Student: Here is the target, a leucine-rich repeat domain-containing protein from a Candidatus Lokiarchaeota archaeon: MSDIKFVEYKGVKYKILSDPDHMDFLNLSGLDIEDITDVKNLEKVKNLKSLILKDNRITKIAGLGNLMDLEYLILNGNNIRKIEGLDKLKS

And here is the starting antibody Fv: VH: EVKLVESGEGLVKPGGSLKLSCAASGFTFSSFFMSWVRQTPEKRLDWVAYIYNKGGGKYYADTVKGRFTISRDNARNTLYLQMSSLKSEDTAMYYCTRLEDNGVNDAFDVWGTGTTVTVSS VL: DIVMTQSQKFMSTSVGDRVSVTCKASQNVEDDLAWYQQKSGQSPKVVIYSADERASGVPDRFTGSGSGTDFTLTISNVQSEDLAEYFCHQDKYFPWTFGGGTKLEIK

Backbone model:
Amino acid sequence: MSDIKFVEYKGVKYKILSDPDHMDFLNLSGLDIEDITDVKNLEKVKNLKSLILKDNRITKIAGLGNLMDLEYLILNGNNIRKIEGLDKLKS
Amino acid sequence: EVKLVESGEGLVKPGGSLKLSCAASGFTFSSFFMSWVRQTPEKRLDWVAYIYNKGGGKYYADTVKGRFTISRDNARNTLYLQMSSLKSEDTAMYYCTRLEDNGVNDAFDVWGTGTTVTVSS
Amino acid sequence: DIVMTQSQKFMSTSVGDRVSVTCKASQNVEDDLAWYQQKSGQSPKVVIYSADERASGVPDRFTGSGSGTDFTLTISNVQSEDLAEYFCHQDKYFPWTFGGGTKLEIK
């Protein structure tokens, strides 16, 4: 897939952000997300180092298996009860 | 008519605090990412802070991190900047700005009229 | 931090002329570059975004060009209302940074 510059949730685009050291990150905090797989194009994102999902309504960590470069996953403020799909992540 | 109007101007001493407000009208405020940009007396433009449409993402320039807090009240169509531990280099005209097409174009497509903060002994 | 350099602080021109305002980024910012116009006593206003896309309502005599580190705002057929200060701004990398500005004077 081509490099994706944004993801989409409930009709709103959220840009992948960068710092000068090319630490690409995506912040999806505070969006009342219940199911991470409802975020369009998230599975297509390349080179994402940090995914911030703070203060949502997530109960299950799923749909993150393709984020091979992920080093930081922020999930505080959710209702996590089940963790799946992290065993394929090298970071 | 899309419009942003800042308020909260003030003259404060170093170490003081001030809260700026920005009233938004003419657009669906809760759908847009917002920012504060300031212009120094020397006319330099400095990006200050940036906040997501729902308030979940907040980002700051290094020079203000830990001292300034951006926030928003979507029910009141208002953006805020709480400033503390103010320094003389914080003296500027502060603009409320809107980001065009959240996540695609990062241009500041709407600017307020500005409000002045002066930090002086 | 990415330093945006506008080496020309002042430029003088005449109505009808063509001028180019330059901006150099200290690192590759791709096409994530905007140009802002600020007339005396007014707030800044975006004229170019994404390096070469004109903002709504901006005359076609304004053109942006460049990518990576070297960017140019060209004003063809300069008009008296183009008297302003022009700032470049990169939005590729945090913290987002502005150039120091170029003040265009009309003789």

Where do they meet?

Tutor: On target strands carrying Phe6, Val12 to Lys15, Phe25 and Asn27, and on nearby loops, including Leu17 to Pro20. Numbering runs sequentially along each chain. All structures and outcomes here are computed predictions, untested by experiment.

Student: Is light-chain F94K, in CDR-L3, bad news for binding?

Tutor: Yes, predicted binding suffers. Phe94 rests against target Leu17 and Phe25 and shares a backbone hydrogen bond with Ser18. Lysine may suit that greasy patch poorly, but the mutant has no reliable pose to inspect.

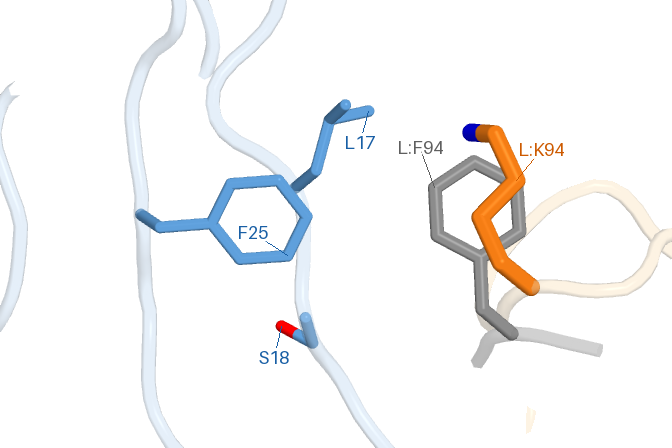
Light-chain F94K beside target Leu17, Ser18 and Phe25, with the old side chain gray, the new one orange and the target's residues blue. Only one of the repeated predictions is pictured each time, with dashes for its possible hydrogen bonds; a bond that most other predictions lack is treated as absent in the text.

Student: Does the heavy-chain F33L mutant, in CDR-H1, bind more tightly than the parent sequence?

Tutor: No, less tightly, by prediction. Phe33 lies against target Tyr14. Branched leucine perhaps fits that ring less well, though its placement is uncertain.

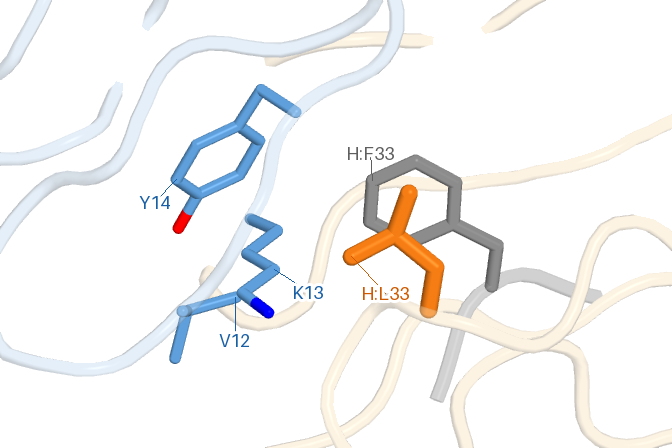
Heavy-chain F33L beside target Val12, Lys13 and Tyr14.

Student: Would heavy-chain D106E, in CDR-H3, tighten or loosen the grip?

Tutor: Neither, the model suggests. Asp106 forms a salt bridge with target Lys15, which the longer glutamate merely touches. New heavy-chain contacts may compensate: Tyr52 with target Leu17, and Asn53 with Tyr14.

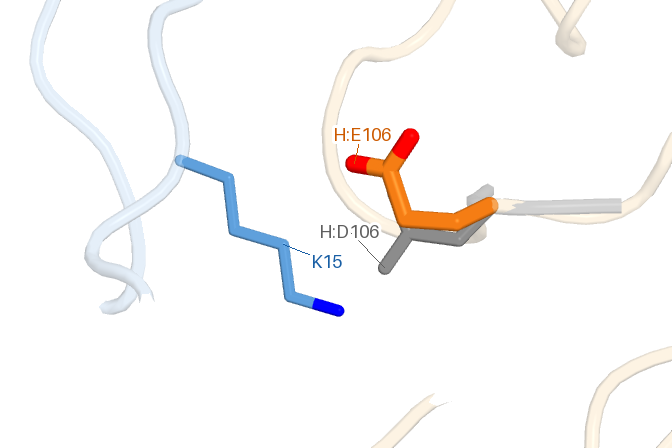
Heavy-chain D106E beside target Lys15.

Student: Does light-chain F94R spell trouble?

Tutor: No, the prediction is neutral. Arginine keeps target Ser18 and Phe25, and trades Leu17 for a salt bridge with Asp19, plausibly an even exchange. The parent sequence is still the starting one.

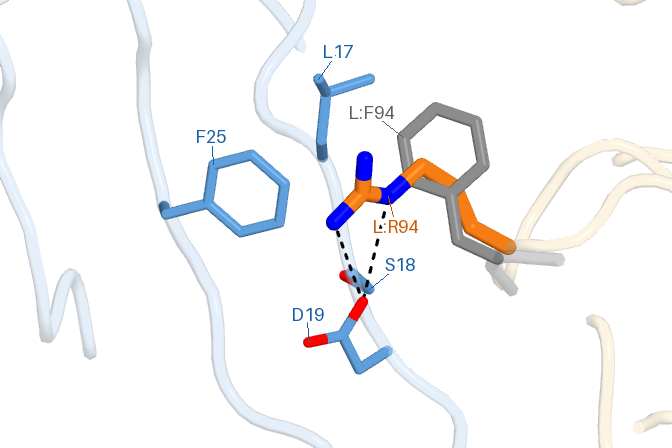
Light-chain F94R beside target Leu17, Ser18, Asp19 and Phe25.

Student: Do heavy-chain G103N and light-chain F94L together bind more tightly than the parent sequence?

Tutor: Yes, more tightly in the model, and both swaps carry forward. Leu94, still hydrophobic, preserves phenylalanine's contacts. In CDR-H3, Gly103 grazes target Lys13 and Lys15, and Asn103 only Lys15. Heavy-chain Asn53 gains a hydrogen bond to target Tyr14. Neither swap can be credited alone.

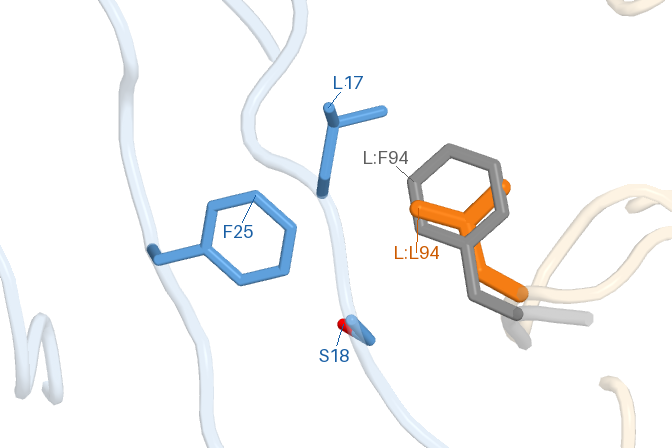
Light-chain F94L beside target Leu17, Ser18 and Phe25.

Student: Would light-chain Y93F, in CDR-L3, tighten or loosen the hold?

Tutor: Probably neither, as modelled. Both rings lie along target Ser18, Asp19 and Pro20, so the hydroxyl seems dispensable. Tyrosine stays.

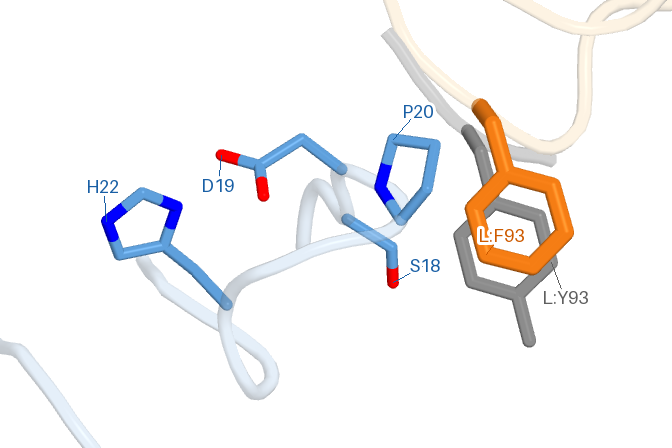
Light-chain Y93F beside target Ser18, Asp19, Pro20 and His22.

Student: Is light-chain L94R bad news?

Tutor: Yes, predicted binding suffers badly. Leucine's contacts with target Leu17, Ser18 and Phe25 give way to no dependable pose. Arginine is tolerated in the starting sequence, so its effect apparently depends on context, in a way the contacts don't explain.

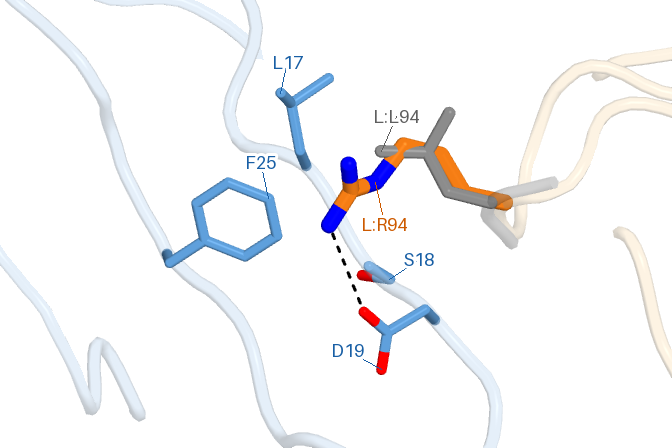
Light-chain L94R beside target Leu17, Ser18, Asp19 and Phe25.

Student: Does light-chain Q27F, in CDR-L1, bind more tightly than the parent sequence?

Tutor: No, it is expected to bind about as tightly. Glutamine brushes target Pro20, while phenylalanine leans on His22, a contact that seems to add little.

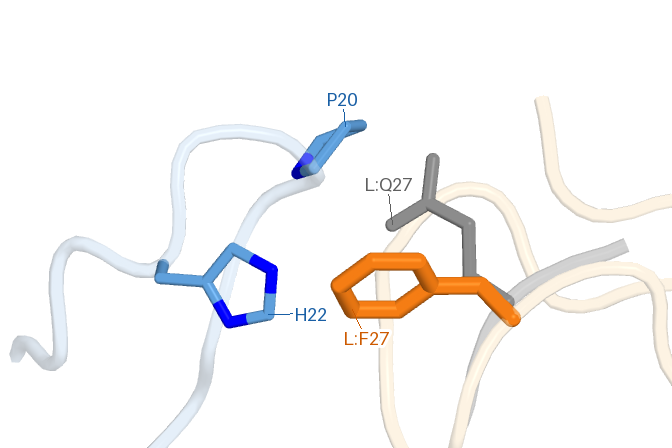
Light-chain Q27F beside target Pro20 and His22.

Student: Would heavy-chain F33M firm up the grip or weaken it?

Tutor: Likely neither, by prediction. Methionine covers target Tyr14 as phenylalanine does. A ring is evidently optional, and this flexible chain may adapt where leucine cannot.

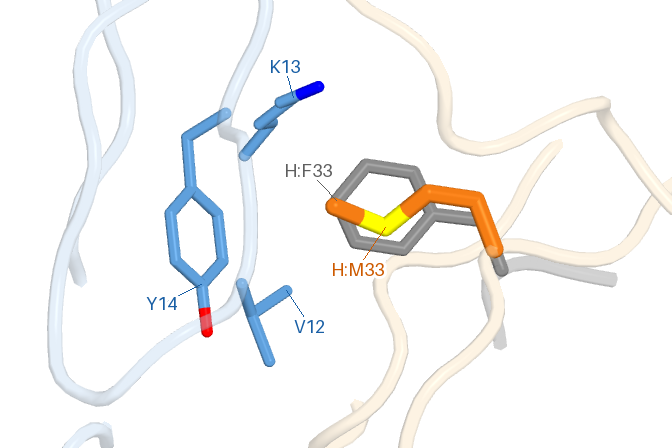
Heavy-chain F33M beside target Val12, Lys13 and Tyr14.

Student: Does heavy-chain F33H hurt binding?

Tutor: No, predicted binding rises, and this mutant becomes the parent sequence. Histidine keeps a flat ring against target Tyr14 and adds a hydrogen bond to the backbone of Lys13. That bond, impossible for phenylalanine's side chain, probably explains the gain.

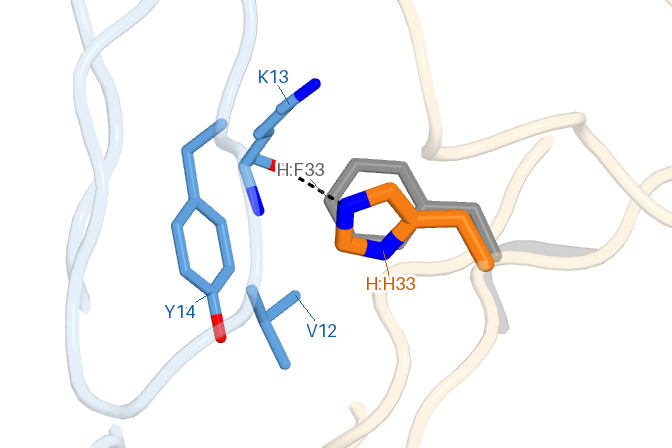
Heavy-chain F33H beside target Val12, Lys13 and Tyr14.

Student: Does light-chain Y93F bind more tightly than this parent sequence?

Tutor: No, just about as tightly in the model. Here Tyr93 also touches and hydrogen-bonds to target His22. Phenylalanine drops that but keeps Ser18 to Pro20, while heavy-chain Asp106 leaves target Lys15. Neither loss appears costly.

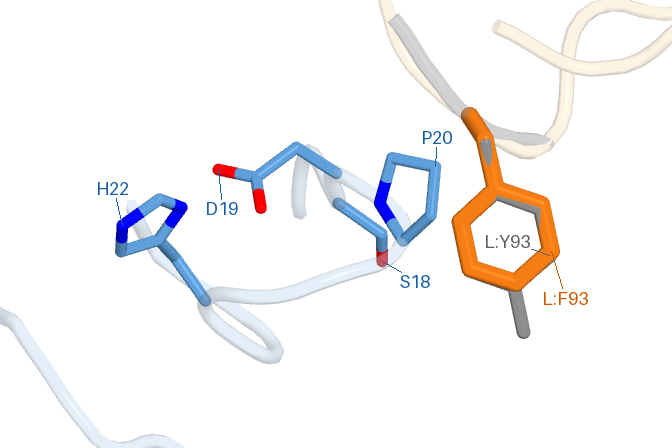
Light-chain Y93F beside target Ser18, Asp19, Pro20 and His22.

Student: Would heavy-chain A107K, in CDR-H3, tighten or loosen things?

Tutor: Neither, going by the prediction. Alanine and lysine both lack a lasting target contact, which may be why the charge is tolerated. Heavy-chain Asp106 again slips off target Lys15.

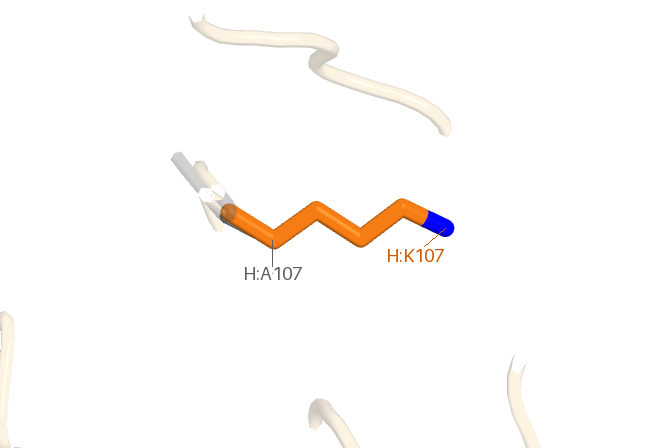
Heavy-chain A107K, with no target residue near enough to draw.

Student: Is heavy-chain Y59F, in CDR-H2, bad news?

Tutor: Yes, modelled binding falls. Tyr59 sits against target Leu17 and Phe25 and hydrogen-bonds to Asn27. Phenylalanine touches Leu17 and Asn27 but loses the bond and Phe25, so the hydroxyl probably anchors the ring. Light-chain Tyr93 and Leu94 also lose target His22 and Phe25 respectively, and new contacts from heavy-chain Tyr52 and light-chain Ile2 don't make up the difference.

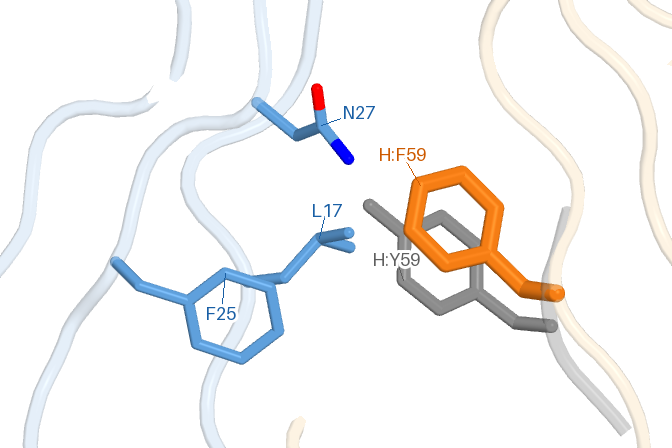
Heavy-chain Y59F beside target Leu17, Phe25 and Asn27.

Student: Does a mutant with heavy-chain G57A and light-chain D32E bind more tightly than the parent sequence?

Tutor: No, about as tightly, as computed. In CDR-H2, alanine's methyl presses on target Asn27, which glycine only skims. In CDR-L1, the longer acid moves its salt bridge from target Lys5 to Lys15. Heavy-chain Tyr52 gains a bond to the target Asn27 backbone, but light-chain Leu94 loses Phe25. These shifts may cancel.

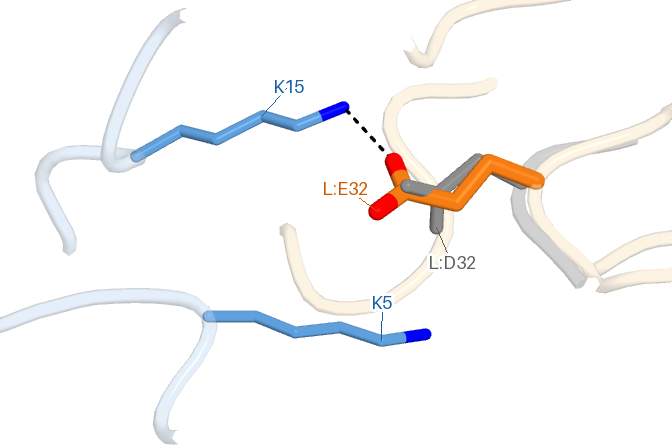
Light-chain D32E beside target Lys5 and Lys15.

Student: Would heavy-chain D106N tighten or loosen the grip?

Tutor: Loosen it, the model says. Both residues touch target Lys15, but asparagine is uncharged. Light-chain Asp91 loses its backbone hydrogen bond to that lysine, though light-chain Asp32 gains a salt bridge there. Since glutamate is tolerated at 106, negative charge seems to matter.

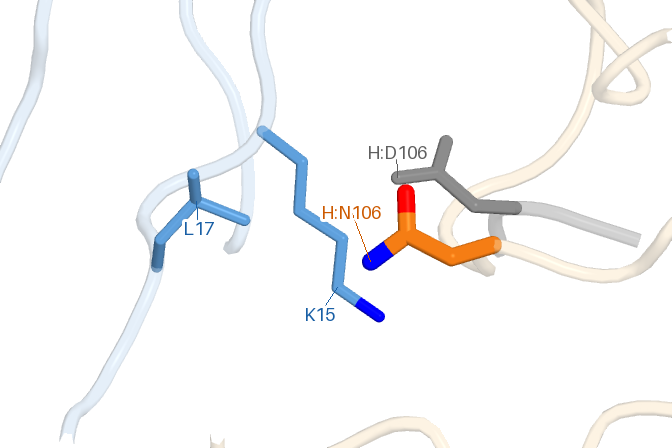
Heavy-chain D106N beside target Lys15 and Leu17.

Student: Does heavy-chain Y52R, in CDR-H2, harm binding?

Tutor: Yes, predicted binding drops, so Tyr52 stays. Tyrosine nestles against target Tyr14 and Asn27. Arginine keeps Tyr14 and hydrogen-bonds to the Lys15 and Asn27 backbones, while heavy-chain Asn53 and Gly56 gain contacts too. Perhaps those cannot repay losing the ring and confining a charge.

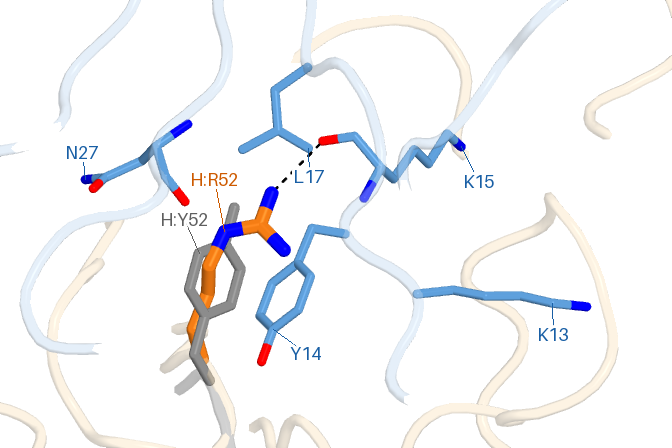
Heavy-chain Y52R beside target Lys13, Tyr14, Lys15, Leu17 and Asn27.

Student: Does light-chain Y93K bind more tightly than the parent sequence?

Tutor: Yes, more tightly by prediction, and the swap is kept. Lysine gives up target His22 but still lies along Ser18 to Pro20. Light-chain Leu94 trades target Phe25 for Asp19, and heavy-chain Asp106 leaves Lys15. As phenylalanine brings no gain at 93, positive charge near target Asp19 may help, although no salt bridge appears.

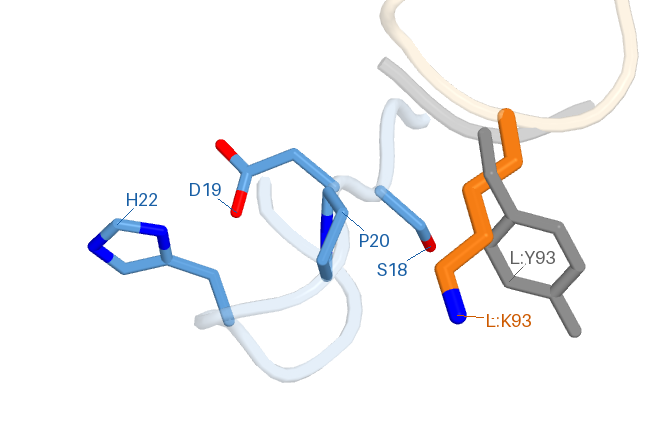
Light-chain Y93K beside target Ser18, Asp19, Pro20 and His22.

Student: Which design comes out best?

Tutor: The one with heavy-chain F33H and G103N plus light-chain Y93K and F94L. It is predicted to bind far better than the start, with moderate confidence in its interface: VH: EVKLVESGEGLVKPGGSLKLSCAASGFTFSSFHMSWVRQTPEKRLDWVAYIYNKGGGKYYADTVKGRFTISRDNARNTLYLQMSSLKSEDTAMYYCTRLEDNNVNDAFDVWGTGTTVTVSS VL: DIVMTQSQKFMSTSVGDRVSVTCKASQNVEDDLAWYQQKSGQSPKVVIYSADERASGVPDRFTGSGSGTDFTLTISNVQSEDLAEYFCHQDKKLPWTFGGGTKLEIK

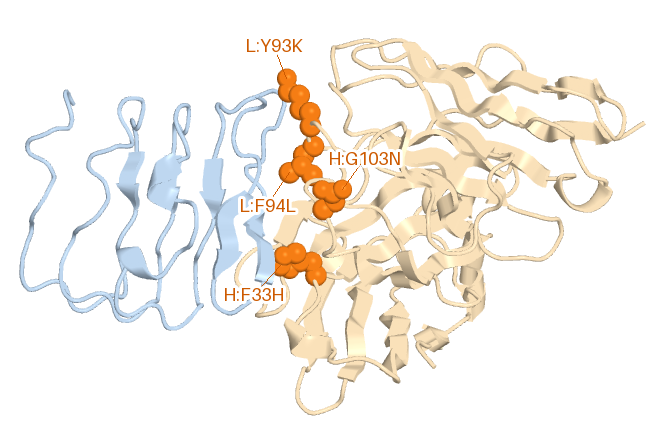
The whole final complex, with the target pale blue, the binder pale orange and side chains that differ from the start as orange spheres.

Student: So what does this target want?

Tutor: On the heavy chain, the predictions favor side chains that both pack and hydrogen-bond: His33 at target Tyr14 and the Lys13 backbone, and Tyr59 at Leu17, Phe25 and Asn27. They also favor Tyr52 against target Tyr14 and Asn27, and an acid at 106 near Lys15.

On the light chain, they favor Lys93 along target Ser18 to Pro20 and a hydrophobic residue at 94 against Leu17, with leucine's gain seen only alongside heavy-chain Asn103. In the final model, light-chain Asp31 and Asp32 pair with target Lys5, and Asp91 with Lys15.

The predictions argue against heavy-chain Leu33, Arg52, Phe59 and Asn106, and against positive charge at light-chain 94, which is neutral at best.